# Designing a nanobody against a YbjN domain-containing protein

The target is a YbjN domain-containing protein from Caulobacteraceae: MDTSQTDETVLLSNDPLDVVEHVLTAENLPFDRTEDGDLAFSLAGDWKDYELWFAWRPEGDTLQLCLSMDQSVPRERRTAAHELIAAINPRVWLGHFELWEDGEIIFRHGMALMTGEQPSLAQAAAMIDVAVEAGDRFYPAFDFMLRGAKSPQEAIAACMFETVGEA

The starting nanobody, numbered sequentially along its chain: EVQLVESGGGLVQPGGSLRLSCAASGFTLNGNSNIGWVRRAPGKGEELVAYIKPRDGDTDYADSVKGRFTISADISKNTAYLQMNSLRVEDTAVYYCAKLLLLLPGVPLHWGQGTLVTVSS

In silico complex, binder last:
Amino acid sequence: MDTSQTDETVLLSNDPLDVVEHVLTAENLPFDRTEDGDLAFSLAGDWKDYELWFAWRPEGDTLQLCLSMDQSVPRERRTAAHELIAAINPRVWLGHFELWEDGEIIFRHGMALMTGEQPSLAQAAAMIDVAVEAGDRFYPAFDFMLRGAKSPQEAIAACMFETVGEA
Amino acid sequence: EVQLVESGGGLVQPGGSLRLSCAASGFTLNGNSNIGWVRRAPGKGEELVAYIKPRDGDTDYADSVKGRFTISADISKNTAYLQMNSLRVEDTAVYYCAKLLLLLPGVPLHWGQGTLVTVSS
Repeated sequence: MDTSQTDETVLLSNDPLDVVEHVLTAENLPFDRTEDGDLAFSLAGDWKDYELWFAWRPEGDTLQLCLSMDQSVPRERRTAAHELIAAINPRVWLGHFELWEDGEIIFRHGMALMTGEQPSLAQAAAMIDVAVEAGDRFYPAFDFMLRGAKSPQEAIAACMFETVGEA
Repeated sequence: EVQLVESGGGLVQPGGSLRLSCAASGFTLNGNSNIGWVRRAPGKGEELVAYIKPRDGDTDYADSVKGRFTISADISKNTAYLQMNSLRVEDTAVYYCAKLLLLLPGVPLHWGQGTLVTVSS
């Protein structure tokens, strides 16, 4: 009894990324492990394909999910990007957008896990859903700011009207 | 903020038809959103009746309603529909529109207020 359940439980309980792999496998979604040990995959979004990766840092007791919309902010626009991020993040219940040193806009969402803990399948799927929903909701604001040279206030206003009008 | 507003419930005789509507706001039906209908009958638990993945048009139905109910979505109106035909007394329930998880779509995330369907002579 313990041996067969222990074998399956040990595989799931030792690496939270194994649970994420189960969700992706069940949905027939390809994924890869990077050189850093992250679990990387892509999902189609409303506006573009998103690149996602999970990072497990056992010394930090945190499962992290990152989503990239492949938007890089040129140096002259980084102050505007920070202002837009500051306007967007209070509208986000879980996770947040940040600007990385290379200029990439990244959505990041984390779950605290103690050593030996794993998320449930539904919790792993919900982390992904939160990230994709945030990307779908706010991609137009970042795009308007970057492509249309809009102010942060104009970009967020267009996003709010566009969300209401998307029906 | 995600909102789901159901309409179209009412009183109908057995063998009749109703069409429920669910107006969605705060997200779009054209992509990574799964939407479905959950019903709660008196004295019973919740039953996921039908769902649709609007991106590829995939649908699934509870065995209790297969062949009688059809779920659809009109992306231009951001509205999902449940066409209920050959209604039976046991279909009497409050019907809730629900936004479901993108992956593992059997799990509801957001619920509407519900619309009552009563099937009786």

All structures and outcomes here are computed predictions, not measurements.

## CDR2 and CDR3 at the target's helices

What does Lys53Gln do in the binder's CDR2?

The mutant ranks lower than the starting design. Lys53 forms a salt bridge with target Glu27, whereas the glutamine version cannot be placed reliably on the target. The positive charge probably matters here.

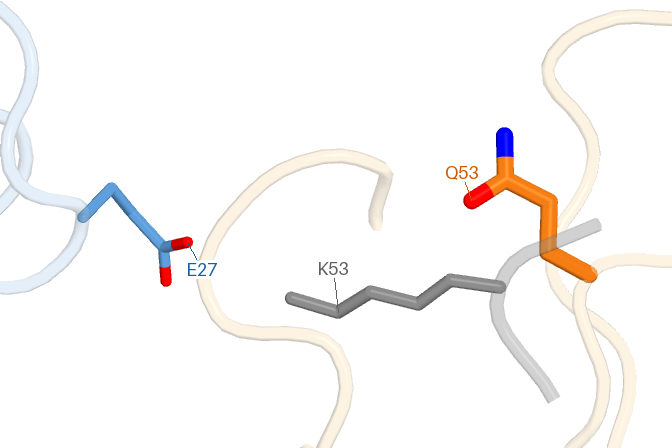
Lys53Gln beside target Glu27, with the old side chain gray, the new one orange and the target blue. Here and below, any dashes link polar atoms that lie close in one sampled model; the description keeps to bonds found in a majority of the models.

How does Leu104Arg in CDR3 fare?

It comes out behind the starting design. Leu104 rests against target Leu121 and Ala125, and its backbone hydrogen-bonds to target Glu27. The mutant's placement is uncertain, but a charged group likely suits that nonpolar patch poorly.

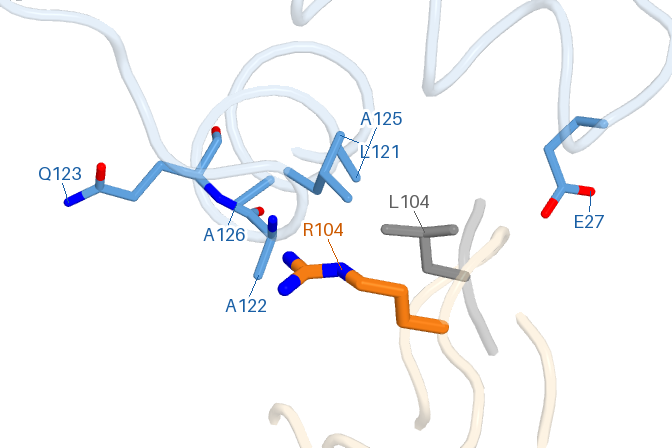
Leu104Arg overlaid on the earlier pose, with target Glu27, Leu121, Ala122 and Ala125.

What about Arg55Phe in CDR2?

This ranks lower, leaving the starting design as the running best. Arg55 only grazes target Ala44 and Gly45, and such light contact does not explain why the mutant lacks a dependable pose.

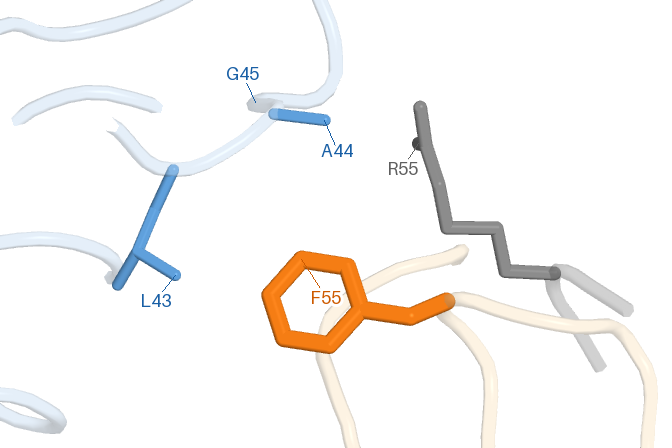
Arg55Phe near target Leu43, Ala44 and Gly45.

What happens with Leu102Thr in CDR3?

The mutant ranks higher and becomes the running best. Leucine lies against target Val132; threonine gives that up, keeps the backbone hydrogen bond to target Asp129 and also bonds to it through its side chain. Pairing a hydroxyl with this carboxylate plausibly explains the gain, although the whole pose shifts. Among other changes, binder Leu109 now meets target Asp129, and binder Leu104 loses its bond to target Glu27.

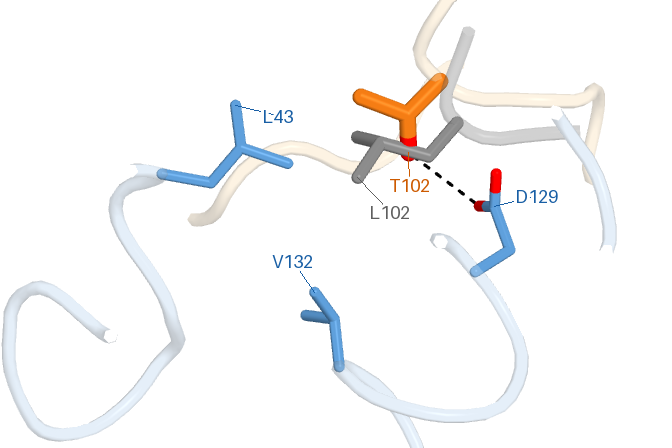
Leu102Thr with target Leu43, Asp129 and Val132.

## CDR1 and its neighboring loops

Where does Asn32Tyr in CDR1 land?

It lands far behind the running best. Asn32 sits against target Ala44 and hydrogen-bonds to its backbone. Tyrosine yields no trustworthy complex, perhaps because its ring is too bulky so close to the target's strand.

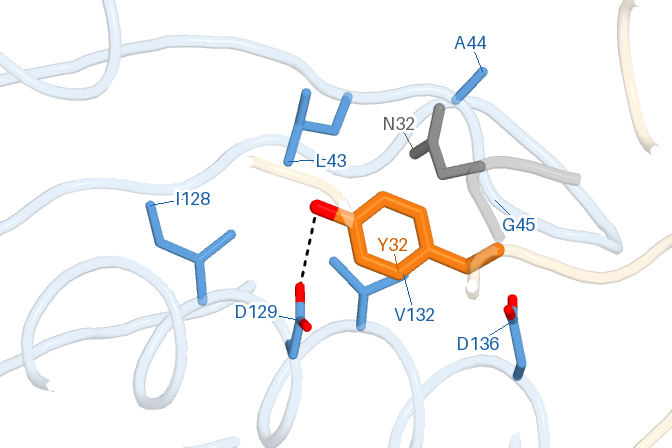
Asn32Tyr with target Leu43, Ala44, Gly45 and Val132.

How do Asn30Lys, Lys53Gln, Thr102His and Leu109Asn do together?

They rank far lower, with no settled pose. Binder Asn30 has no steady partner, but the other mutations remove the salt bridge to target Glu27 and replace the hydroxyl and leucine that meet target Asp129. Only Lys53Gln has been shown to cost something alone.

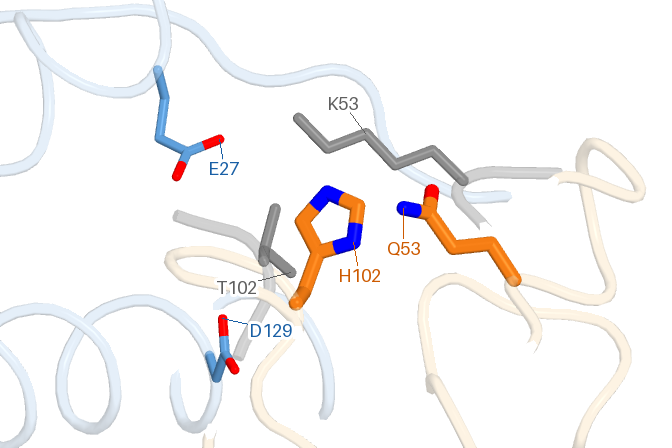
Thr102His and Lys53Gln with target Glu27 and Asp129.

And Arg55Val, Leu101Met, Leu109Asn and His110Lys?

This mutant comes out far behind, its placement unresolved. In the running best, Leu101 covers target Ala122, Ala125, Ala126 and Asp129, Leu109 touches target Asp129, and His110 hydrogen-bonds to target Glu133. Binder Arg55 only brushes the target, so the CDR3 changes seem the likelier cause.

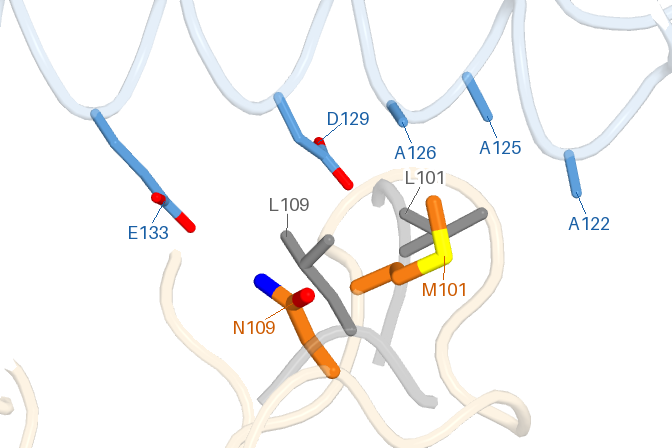
Leu101Met and Leu109Asn with target Ala122, Ala125, Ala126, Asp129 and Glu133.

What does Asn32Phe do in CDR1?

It ranks far lower, with no reliable complex. Phenylalanine's side chain cannot replace asparagine's hydrogen bond to the backbone of target Ala44. Together with the tyrosine result, this suggests that aromatic rings fit poorly here.

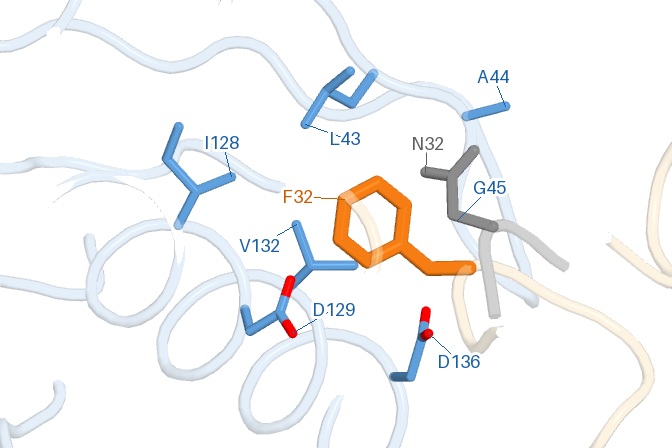
Asn32Phe with target Leu43, Ala44, Gly45 and Val132.

## The target's Asp46 loop and helical face

What comes of Thr28Tyr, Pro54Thr, Asp58Thr and Leu104Met?

The combination comes out ahead, and all four are carried forward. In CDR1, Tyr28 lies against target Asp46 as threonine does, but hydrogen-bonds to it through the binder's backbone. Met104 keeps leucine's contacts with target Leu121 and Ala122 and adds Ala125, a patch suited to a flexible nonpolar chain. Binder positions 54 and 58 have no steady contact before or after, though nearby Arg55 gains a salt bridge to target Glu27. No single mutation can take the credit.

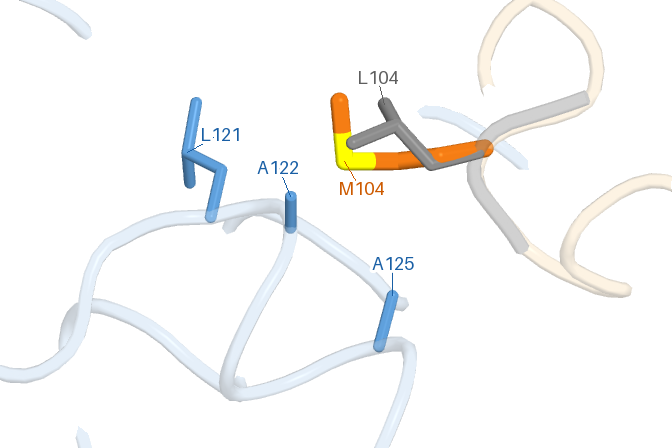
Leu104Met with target Leu121, Ala122 and Ala125.

How about Asn32Pro, Arg55Lys, Thr102Asp and Leu103Ile?

These rank far lower and leave the pose in doubt. All replace contacting binder residues: Asn32 at target Leu43 and Ala44, Arg55 at target Glu27, Thr102 at target Asp129, and Leu103 at target Val23, Glu27 and Leu29. The new aspartate may repel target Asp129, but its effect is not isolated.

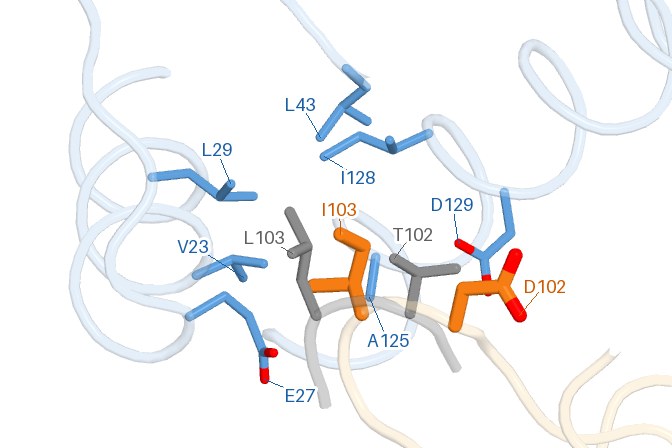
Leu103Ile and Thr102Asp with target Val23, Glu27, Leu29 and Asp129.

What is the effect of Leu101Gly in CDR3?

The mutant falls far behind in the prediction. In the running best, Leu101 leans on target Ala126 and Asp129. Glycine removes that side chain and may loosen the loop, either of which could explain why no clear pose emerges.

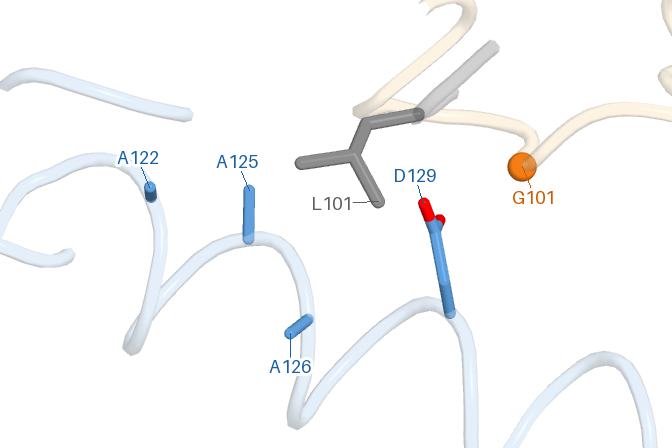
Leu101Gly with target Ala122, Ala125, Ala126 and Asp129.

How does Ser33His in CDR1 compare?

It ranks higher and is the new running best. Serine makes no steady contact, while the longer histidine reaches target Asp46 with a hydrogen bond, the likely source of the gain. Elsewhere, binder Leu101 picks up target Ala125, and binder Arg55 loses its salt bridge.

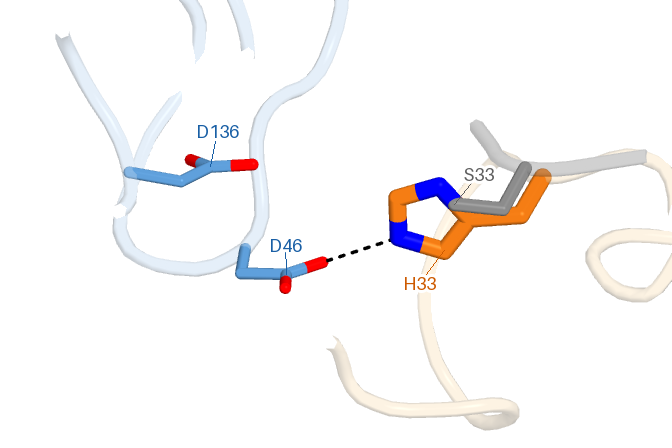
Ser33His with target Asp46 and Asp136.

## The binder's loops among the target's acidic residues

What follows from Leu103Asp in CDR3?

The design ranks far lower and cannot be placed with confidence. Leu103 nestles against target Val23, Glu27 and Leu29. Aspartate presumably loses the nonpolar contact while bringing a negative charge near that glutamate.

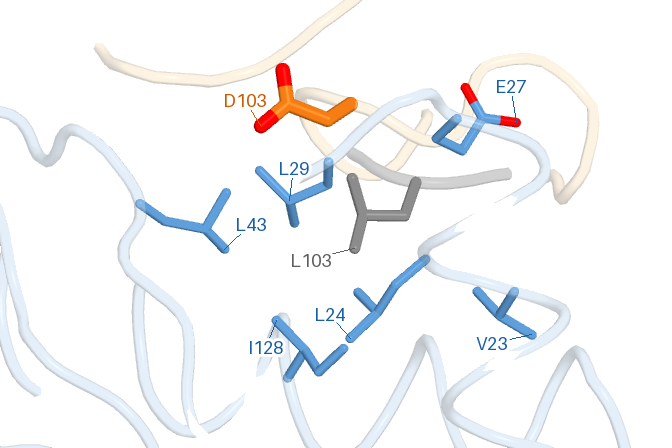
Leu103Asp with target Val23, Leu24, Glu27 and Leu29.

Where does Lys99Ala in CDR3 leave the design?

It comes out far behind, without a convincing pose. Lys99 forms a salt bridge with target Glu133 that alanine cannot make, which suggests this charge pair helps anchor the loop.

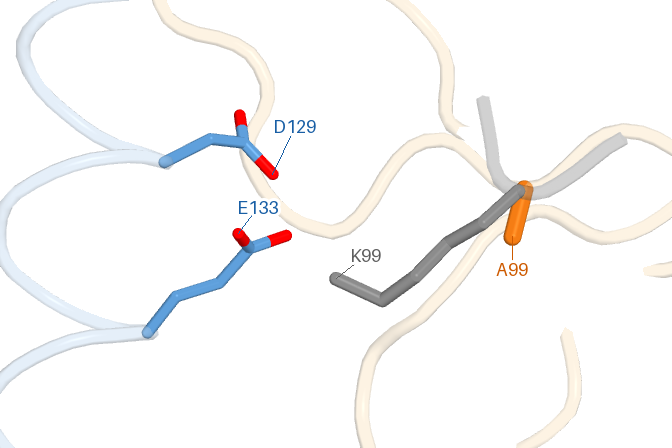
Lys99Ala overlaid on the earlier pose, with target Asp129 and Glu133.

What do Tyr28Ala, Leu101Gly, Thr102Ile and Met104Leu do?

Together they rank far lower, and the pose shifts. Ala28 loses target Asp46, and Gly101 only skims target Asp129, abandoning the nearby alanines. Ile102 keeps the backbone bond to that aspartate but lacks the hydroxyl. Leu104 trades its nonpolar contacts for a backbone bond to target Glu27. Binder Asn32 regains target Ala44, apparently too little compensation.

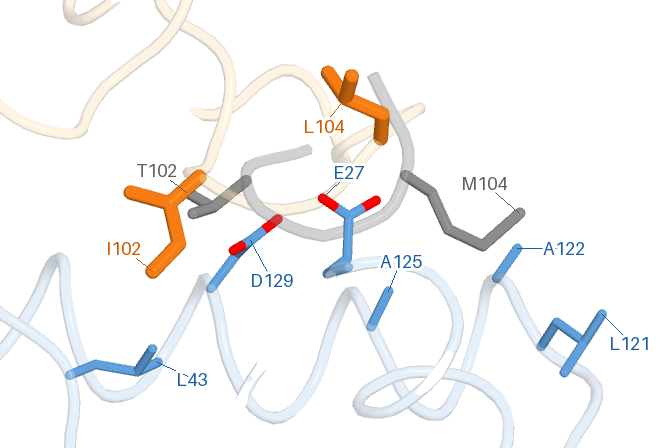
Met104Leu and Thr102Ile with target Glu27, Leu121, Ala122, Ala125 and Asp129.

How do Tyr28Thr, His33Arg, Met104Leu and Leu109Asp fare?

They come out far behind. Arg33 forms salt bridges with target Asp46 and Asp136, and Leu104 keeps methionine's partners. However, Thr28 hardly reaches target Asp46, Asp109 sits close to target Asp129 and Glu133, and binder His110 loses its hold on that glutamate. Repulsion between like charges may outweigh the new bridges.

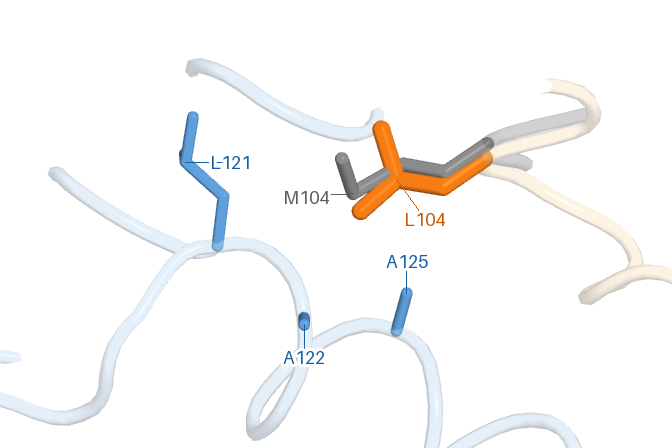
Met104Leu with target Leu121, Ala122 and Ala125.

What about Tyr28Leu, Gly31Arg, Lys99Asn and His110Thr?

This mutant ranks far lower, with no dependable placement. In the running best, Tyr28 and, faintly, Gly31 meet target Asp46, while Lys99 and His110 engage target Glu133. Losing the lysine's charge probably contributes, as Lys99Ala suggests.

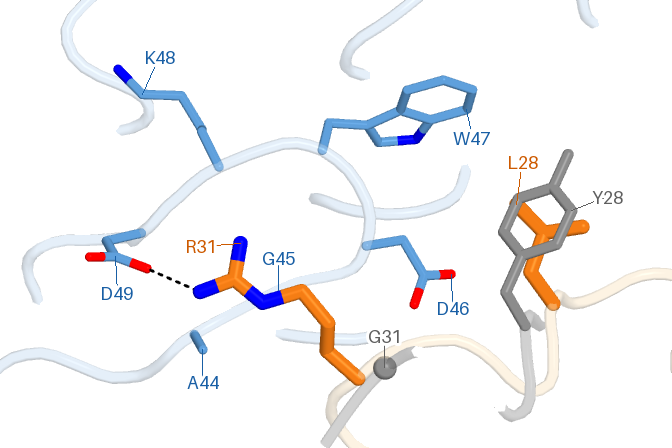
Tyr28Leu and Gly31Arg with target Ala44 through Asp49.

## The interface as a whole

The best design ranks far higher than the start and carries Thr28Tyr, Ser33His, Pro54Thr, Asp58Thr, Leu102Thr and Leu104Met: EVQLVESGGGLVQPGGSLRLSCAASGFYLNGNHNIGWVRRAPGKGEELVAYIKTRDGTTDYADSVKGRFTISADISKNTAYLQMNSLRVEDTAVYYCAKLLTLMPGVPLHWGQGTLVTVSS

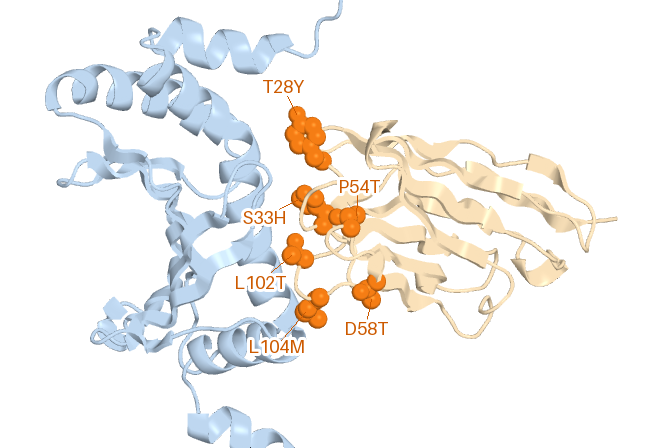
The final complex, with the target pale blue, the binder pale orange and side chains that differ from the start as orange spheres.

What does this target want from a binder?

The predictions favor nonpolar CDR3 side chains against the target's helices: Leu101 at target Ala122, Ala125 and Ala126, Leu103 at target Val23 and nearby Leu29, and Met104 around target Leu121. Methionine's advantage over leucine is not isolated.

They also favor positive charges and hydrogen-bond donors facing the target's acids. Binder Lys53 pairs with target Glu27, Lys99 and His110 with target Glu133, and Thr102 with target Asp129, while His33 and the backbone of Tyr28 hold target Asp46.

On the binder, the predictions disfavor neutralizing either lysine, adding aspartate at 103 or arginine at 104, shrinking 101 to glycine, and placing aromatic rings at 32 or phenylalanine at 55. Acidic side chains at 102 and 109 also look best avoided, although that evidence comes only from combined mutations.